# Designing a minibinder against an aldehyde-activating protein

The target is an aldehyde-activating protein from Alphaproteobacteria: MTRKAHCCCGACSIEVEGDPVLNAVCHCGNCKRRTGSAFGWSAYFADERVTARAGDFGLYEITGANPQQRWFCAACGTTLLWKADAWPARTGVAGGCFTEIPLPEPTATVSNNGRCAWLGLPGDWRTAL

The starting minibinder: QFNIDNFESKEELVEYLEEFKKNIKKFKDKKEAEESFAIYLMFAIAVIEKEDEEELERLLKLQ

Co-folded model of the target and the binder:
């Protein structure tokens, strides 16, 4: 199954084949700031499953112990995809940007010390910290 | 430099994370070490298959 994620304005997109190898909701402060929301939806795909990229991206580099490169739409600012040095053969994609053919439900919730107290999540998701 | 694909076995990866968790309090930047551990654990859980049940159980106990 081919899916396309788009930025807010539609100028940037990424196309993937199949399901993510990790489909998680992350509550860390960095993900909340990235999205301006209660959490980030982080879907990781094997790099060989990334079948297309289009548009003009800007780059934001996270440095330090966990380097990451974040690609955002140069026109509208939507962060659409990222690479993490800790898992270099995978590409992270903003799960909420798959609006035409949505991803499956997440299977994991991570960095739960940062979870907003008002947020309830399905009990059968795997909890990592 | 942590790279999850550089471990020779799932057991080696789990042993690394057990030791990392044990030593978090010794890091100069403890908050950064905790954030690193959360990321590494998330990726490790994603790569360990159900058939590696013993190693998966060891990882889940780190939470």
């Amino acid at each position: 199954m081919t899916r396309k994620a788009h930025c807010c304005c539609g100028a940037c997109s990424i196309e993937v084949e199949g399901d993510p190898v990790l489909n998680a909701v992350c509550h860390c402060g960095n993900c909340k700031r990235r999205t301006g929301s209660a959490f980030g939806w982080s879907a990781y795909f094997a790099d060989e499953r990334v079948t297309a990229r289009a548009g003009d991206f800007g780059l934001y580099e996270i440095t330090g112990a966990n380097p990451q490169q974040r690609w955002f739409c140069a026109a509208c600012g939507t962060t659409l995809l990222w690479k993490a040095d800790a898992w270099p053969a995978r590409t992270g994609v903003a799960g909420g940007c798959f609006t035409e053919i949505p991803l499956p439900e997440p299977t994991a919730t991570v960095s739960n010390n940062g979870r907003c107290a008002w947020l309830g999540l399905p009990g059968d998701w795997r909890t990592a910290l | 430099q942590f790279n999850i694909d550089n471990f020779e076995s799932k057991e080696e990866l789990v042993e690394y994370l057990e030791e990392f968790k044990k030593n978090i309090k010794k890091f100069k930047d403890k908050k950064e070490a905790e954030e690193s551990f959360a990321i590494y654990l998330m990726f490790a859980i994603a790569v360990i298959e159900k058939e590696d049940e013993e190693e998966l159980e060891r990882l889940l106990k780190l939470q």

Every structure here, and every gain, loss or tie, is computed rather than measured.

1. The first candidate makes three substitutions in the binder: D5→M, E35→M and I39→H. D5 grazes the target's W87, P88 and A89, E35 has no steady partner, and I39 rests on target N66. The candidate is predicted to bind far worse. It has no reliable pose, so contacts cannot explain the loss, and the start remains the working design.

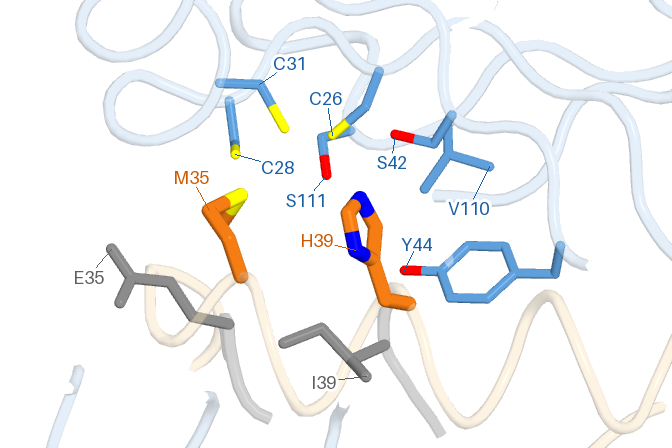
I39→H and E35→M near target C28, Y44, V110 and S111, with old side chains gray, new ones orange and target residues blue. Throughout, dashed lines are the polar contacts of just the one model drawn; the text counts only contacts that most of the models share.

2. Next come F2→W, L60→F and L62→D. F2, in the opening loop, lies against target A86; in helix 3, L60 meets target R126 and L62 makes no lasting contact. The prediction puts this candidate far behind, with no dependable placement to show why.

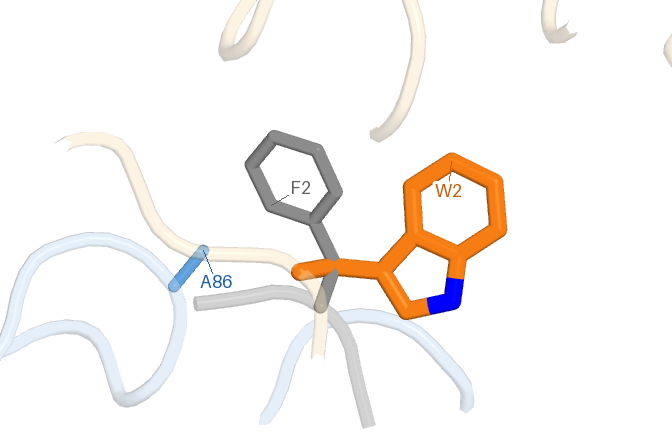
F2→W beside target A86.

3. Y40→W enlarges a helix 2 residue that hydrogen-bonds to target N66 and leans on A86. It is predicted to bind worse and is dropped. Tryptophan keeps the N66 bond but loses A86, while binder Q63 loses two hydrogen bonds to the target's backbone. The larger ring may seat this version of the binder less well.

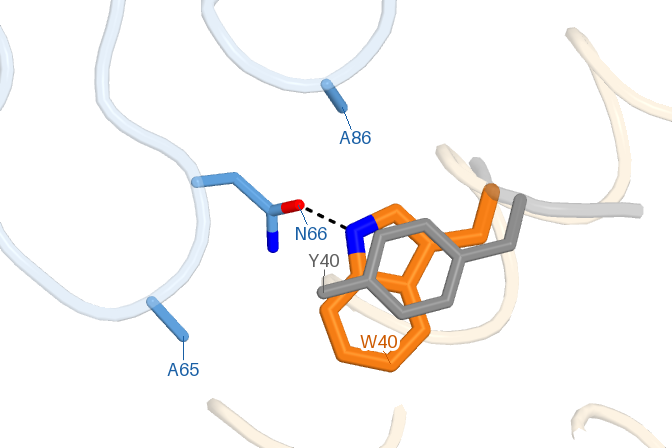
Y40→W with target A65, N66 and A86.

4. F2→Q, A38→E and L41→A replace three nonpolar residues, the first touching target A86 and the other two target L129. The candidate comes out far behind in the prediction. No trustworthy pose emerges, so lost hydrophobic packing is only a possible cause.

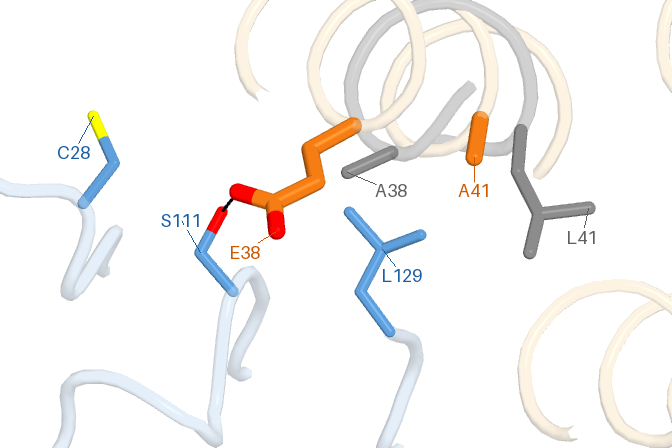
A38→E and L41→A near target C28, S111 and L129.

5. This candidate combines Q1→N, F43→M and V47→E. Q1 has no stable contact; on helix 2, F43 sits among target L22, Y44, A86 and W87, and V47 touches W87. It is predicted to bind better and becomes the working design. M43 retains A86 and W87, and N1 only brushes the target. E47 still lies against W87, but adds a hydrogen bond to it and a salt bridge to target R90. That polar pairing plausibly helps, though no candidate isolates it.

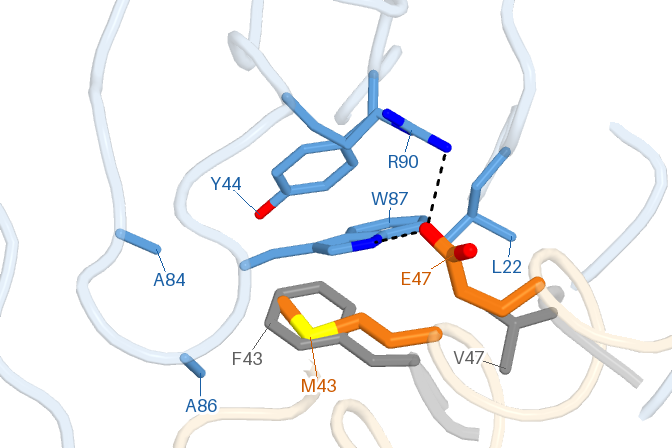
F43→M and V47→E among target L22, Y44, A86, W87 and R90.

6. E35→D, Y40→Q and E47→V all fall on helix 2. E35 now touches target C28, Y40 engages target A65, N66 and A86, and E47 holds W87 and R90. Predicted binding is far worse. D35 gains a hydrogen bond to target S111, but Q40 scarcely reaches N66 and V47 offers only packing. Losing the ring, the salt bridge or both is the likely cost.

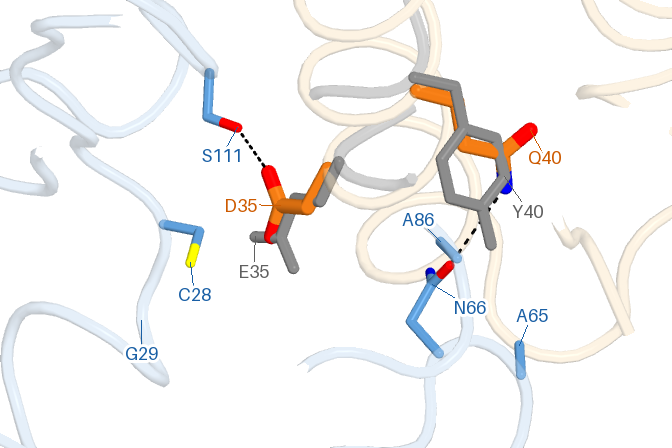
E35→D and Y40→Q with target C28, A65, N66, A86 and S111.

7. The substitutions are E35→A, A38→P and L41→N. E35 rests on target C28, A38 on target V110 and A128, and L41 skims A128. This candidate falls far behind in the prediction and finds no convincing pose. Proline lacks a backbone hydrogen-bond donor and may disrupt helix 2, although the other changes could also matter.

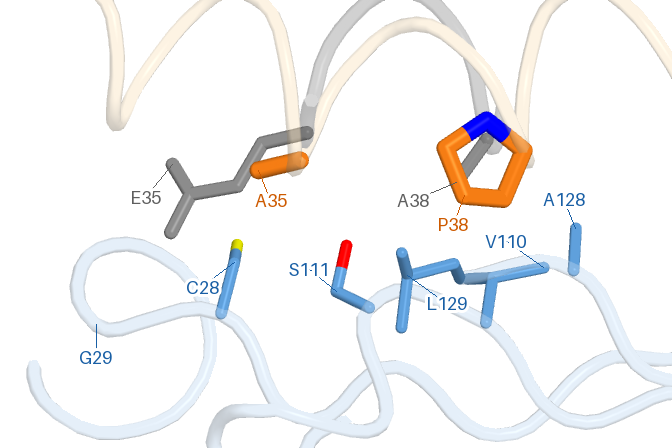
A38→P and E35→A, laid onto the working design's pose, near target C28, V110 and A128.

8. S36→T, M43→I and Q63→R come together. S36 brushes target N66, M43 sits against target A86 and W87, and the terminal Q63 hydrogen-bonds to the backbone of target T127. The result is predicted to bind far worse. The pose shifts, I43 loses A86, and R63 gives up the T127 bond, suggesting a looser fit at several points.

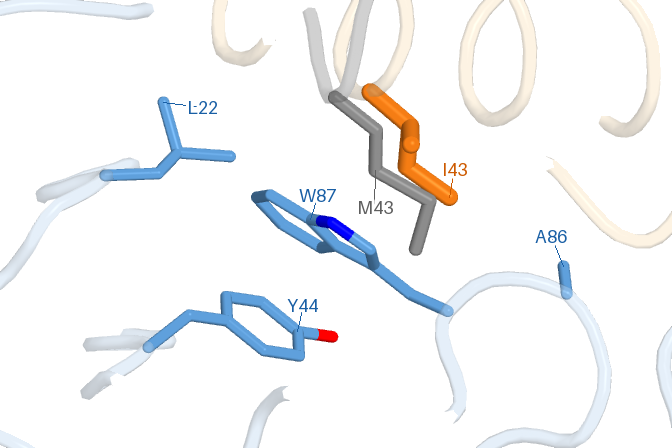
M43→I among target L22, Y44, A86 and W87.

9. D5→E lengthens an acidic loop residue that just reaches target P88 and A89. Predicted binding is about the same, so D5 stays. E5 settles against P88, a contact that apparently adds little.

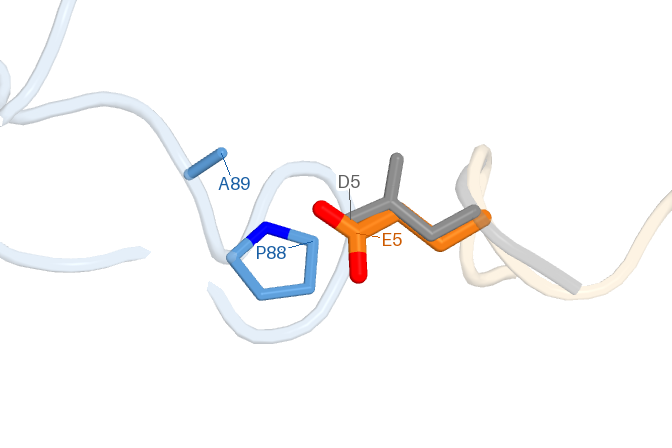
D5→E beside target P88 and A89.

10. Next are A38→S, Y40→W and Q63→L. A38 touches target V110 and A128. Y40 hydrogen-bonds to the target's backbone at A65 and leans on N66 and A86, while Q63 bonds to the backbone at T127. The candidate comes out ahead in the prediction, and all three substitutions are kept. S38 hydrogen-bonds to the backbone of target S111, W40 bonds to N66, and L63 lies against A128. Since Y40→W alone hurt earlier, the new hydroxyl or leucine may supply the gain, or tryptophan may suit its changed surroundings.

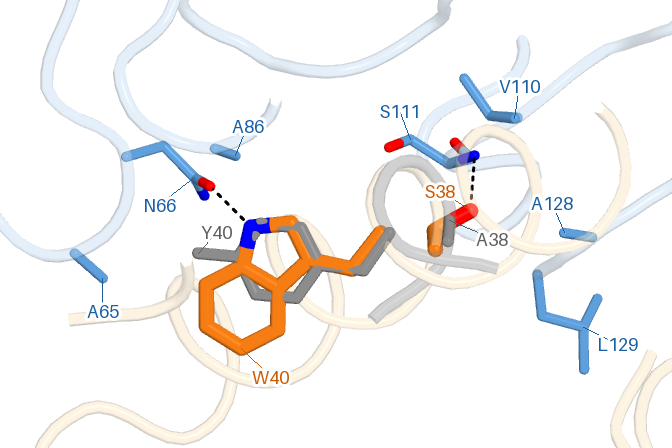
A38→S and Y40→W with target A65, N66, V110, S111 and A128.

11. This candidate carries E32→G, S38→D and M43→I. E32 and S38 hydrogen-bond to the target's backbone at A65 and S111, respectively, and M43 contacts target Y44 and W87. It is predicted to bind worse. Both bonds disappear, which may explain the decline, although D38 still presses against the target. I43 trades Y44 for A86, and binder E49 loses its salt bridge to target R126.

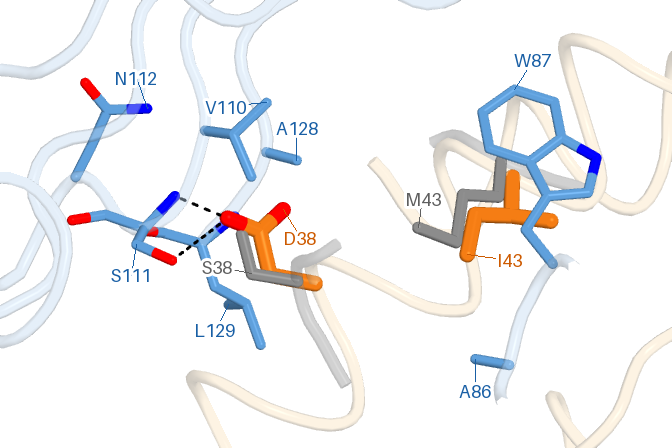
S38→D and M43→I near target A86, W87, S111, A128 and L129.

12. E35→H replaces a residue that touches target C28 and hydrogen-bonds to the backbone of G29. The prediction is roughly a tie, and E35 stays. Histidine keeps C28 and bonds to target S111 instead, perhaps an even exchange of polar partners.

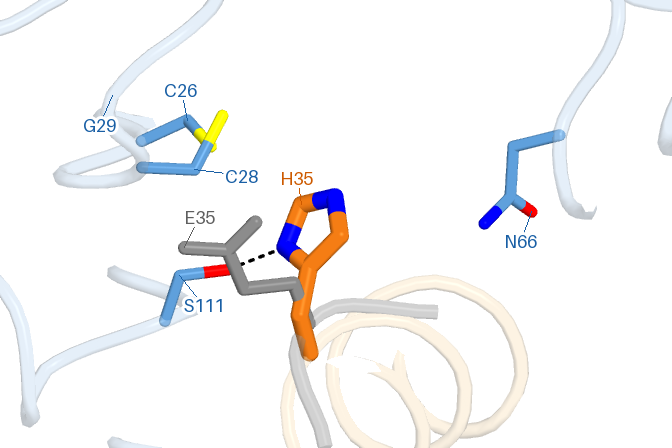
E35→H with target C28, G29 and S111.

13. E32→D, E34→Y and M42→F alter helix 2. E32 bonds to target A65, E34 grazes target N113, and M42 nestles among target L22, A108, V110 and R126. Predicted binding hardly changes, and the working design stands. F42 extends its contacts to target T127 and A128, but D32 loses A65 and Y34 makes only glancing contact. Gains and losses may cancel.

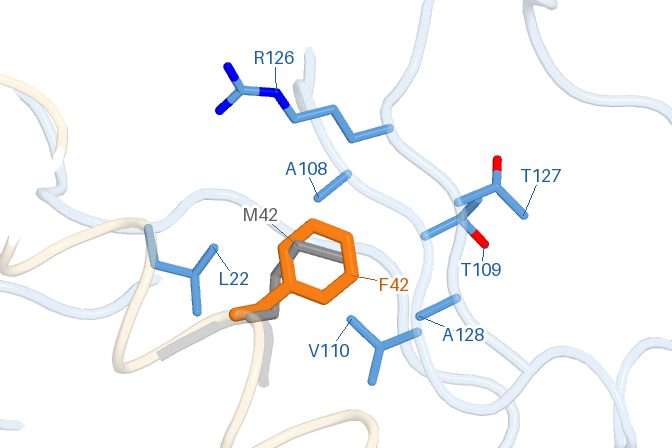
M42→F among target L22, A108, V110, R126, T127 and A128.

14. A46→V adds two methyl groups late in helix 2, where alanine touches target W87. The candidate is predicted to bind better and becomes the working design. Valine keeps W87 and also reaches V21 and L22 on a target strand. It probably fills a hydrophobic space that alanine leaves partly empty.

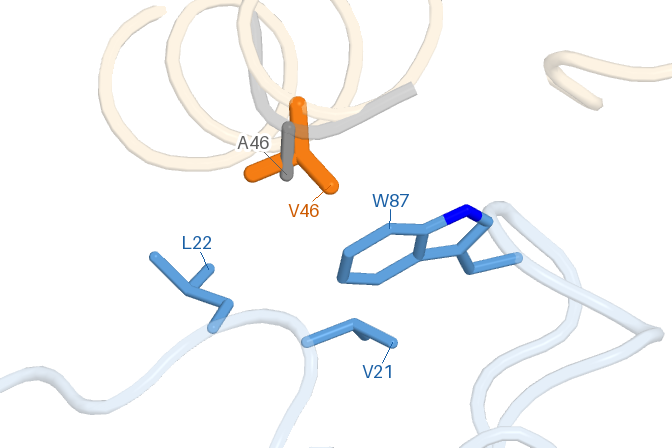
A46→V beside target V21, L22 and W87.

15. S36→D puts a charge where serine hydrogen-bonds to target N66. It comes out about level in the prediction and is not kept. Aspartate preserves the bond and adds packing against N66, but binder E32 loses target A65, possibly offsetting any benefit.

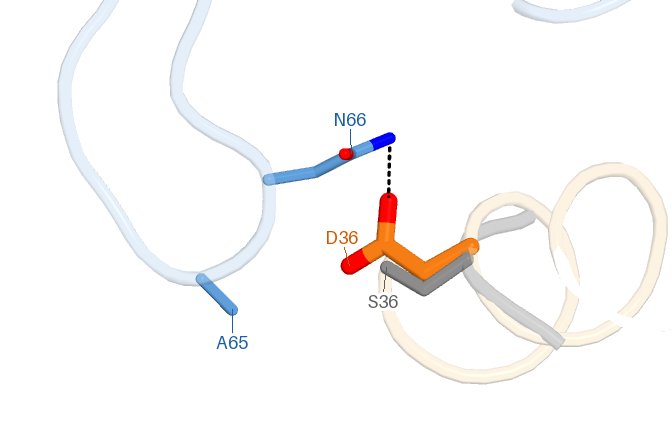
S36→D with target A65 and N66.

16. K10→F, E35→D and I39→M span two helices. K10, on helix 1, has no steady partner, E35 engages target C28 and G29, and I39 now skims target L22 and V110. Predicted binding is essentially unchanged, so none is adopted. M39 reaches target Y44 and W87, D35 touches C28 and S111 without the G29 bond, and F10 remains unengaged. Added packing may balance lost hydrogen bonding.

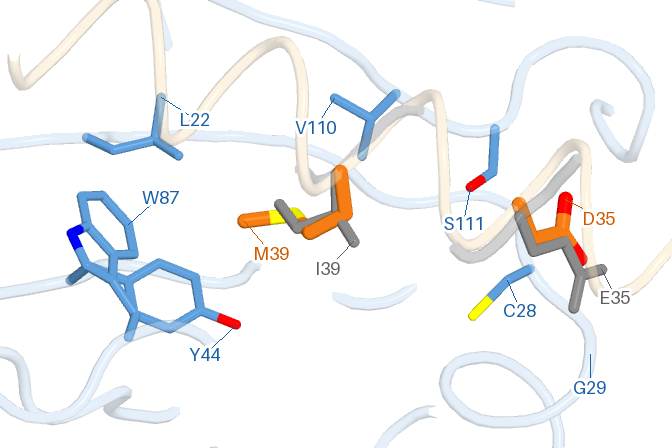
E35→D and I39→M near target C28, G29, Y44, W87 and S111.

The best design is candidate 14, which is predicted to bind far better than the start and has a confidently modelled interface. It carries Q1→N, A38→S, Y40→W, F43→M, A46→V, V47→E and Q63→L.

Its sequence: NFNIDNFESKEELVEYLEEFKKNIKKFKDKKEAEESFSIWLMMAIVEIEKEDEEELERLLKLL

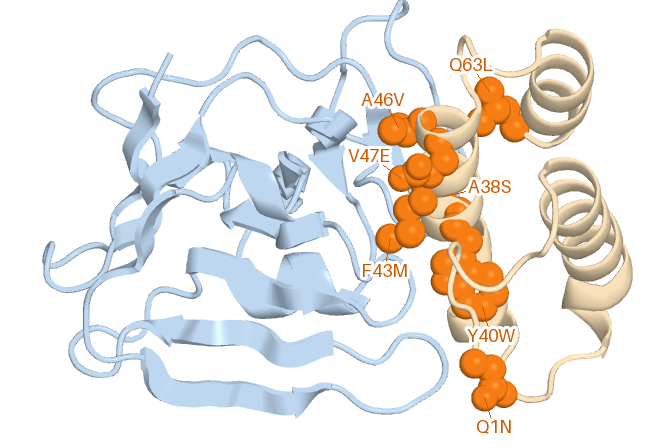
The final complex, with the target pale blue, the binder pale orange and side chains that differ from the start shown as orange spheres.

For this target, the predictions favor a helix with a hydrophobic face formed by binder positions 42, 43 and 46. Methionine at 42 covers target L22, A108 and V110, and methionine at 43 covers A86 and W87. Valine at 46 spans target V21, L22 and W87, and is the only substitution that improves predicted binding when tried alone.

Around that face, they favor polar groups with specific target partners: glutamate at 47 for W87 and R90, serine at 38 for the S111 backbone, and an aromatic hydrogen-bond donor at 40 for N66. Support for these comes from combined substitutions, so it is less certain. Binder E32 and E49 add links to target A65 and R126. At the ends, binder residues 2 to 5 follow the target's A86 to P88 loop, while L60 and L63 rest against target R126.

Binder positions 5, 35 and 36 accept the single polar swaps tried. The changes to avoid, though each appears only within a group predicted to bind worse, are proline or an acid at 38, glutamine at 40, isoleucine at 43, alanine or asparagine at 41, and a return to valine at 47.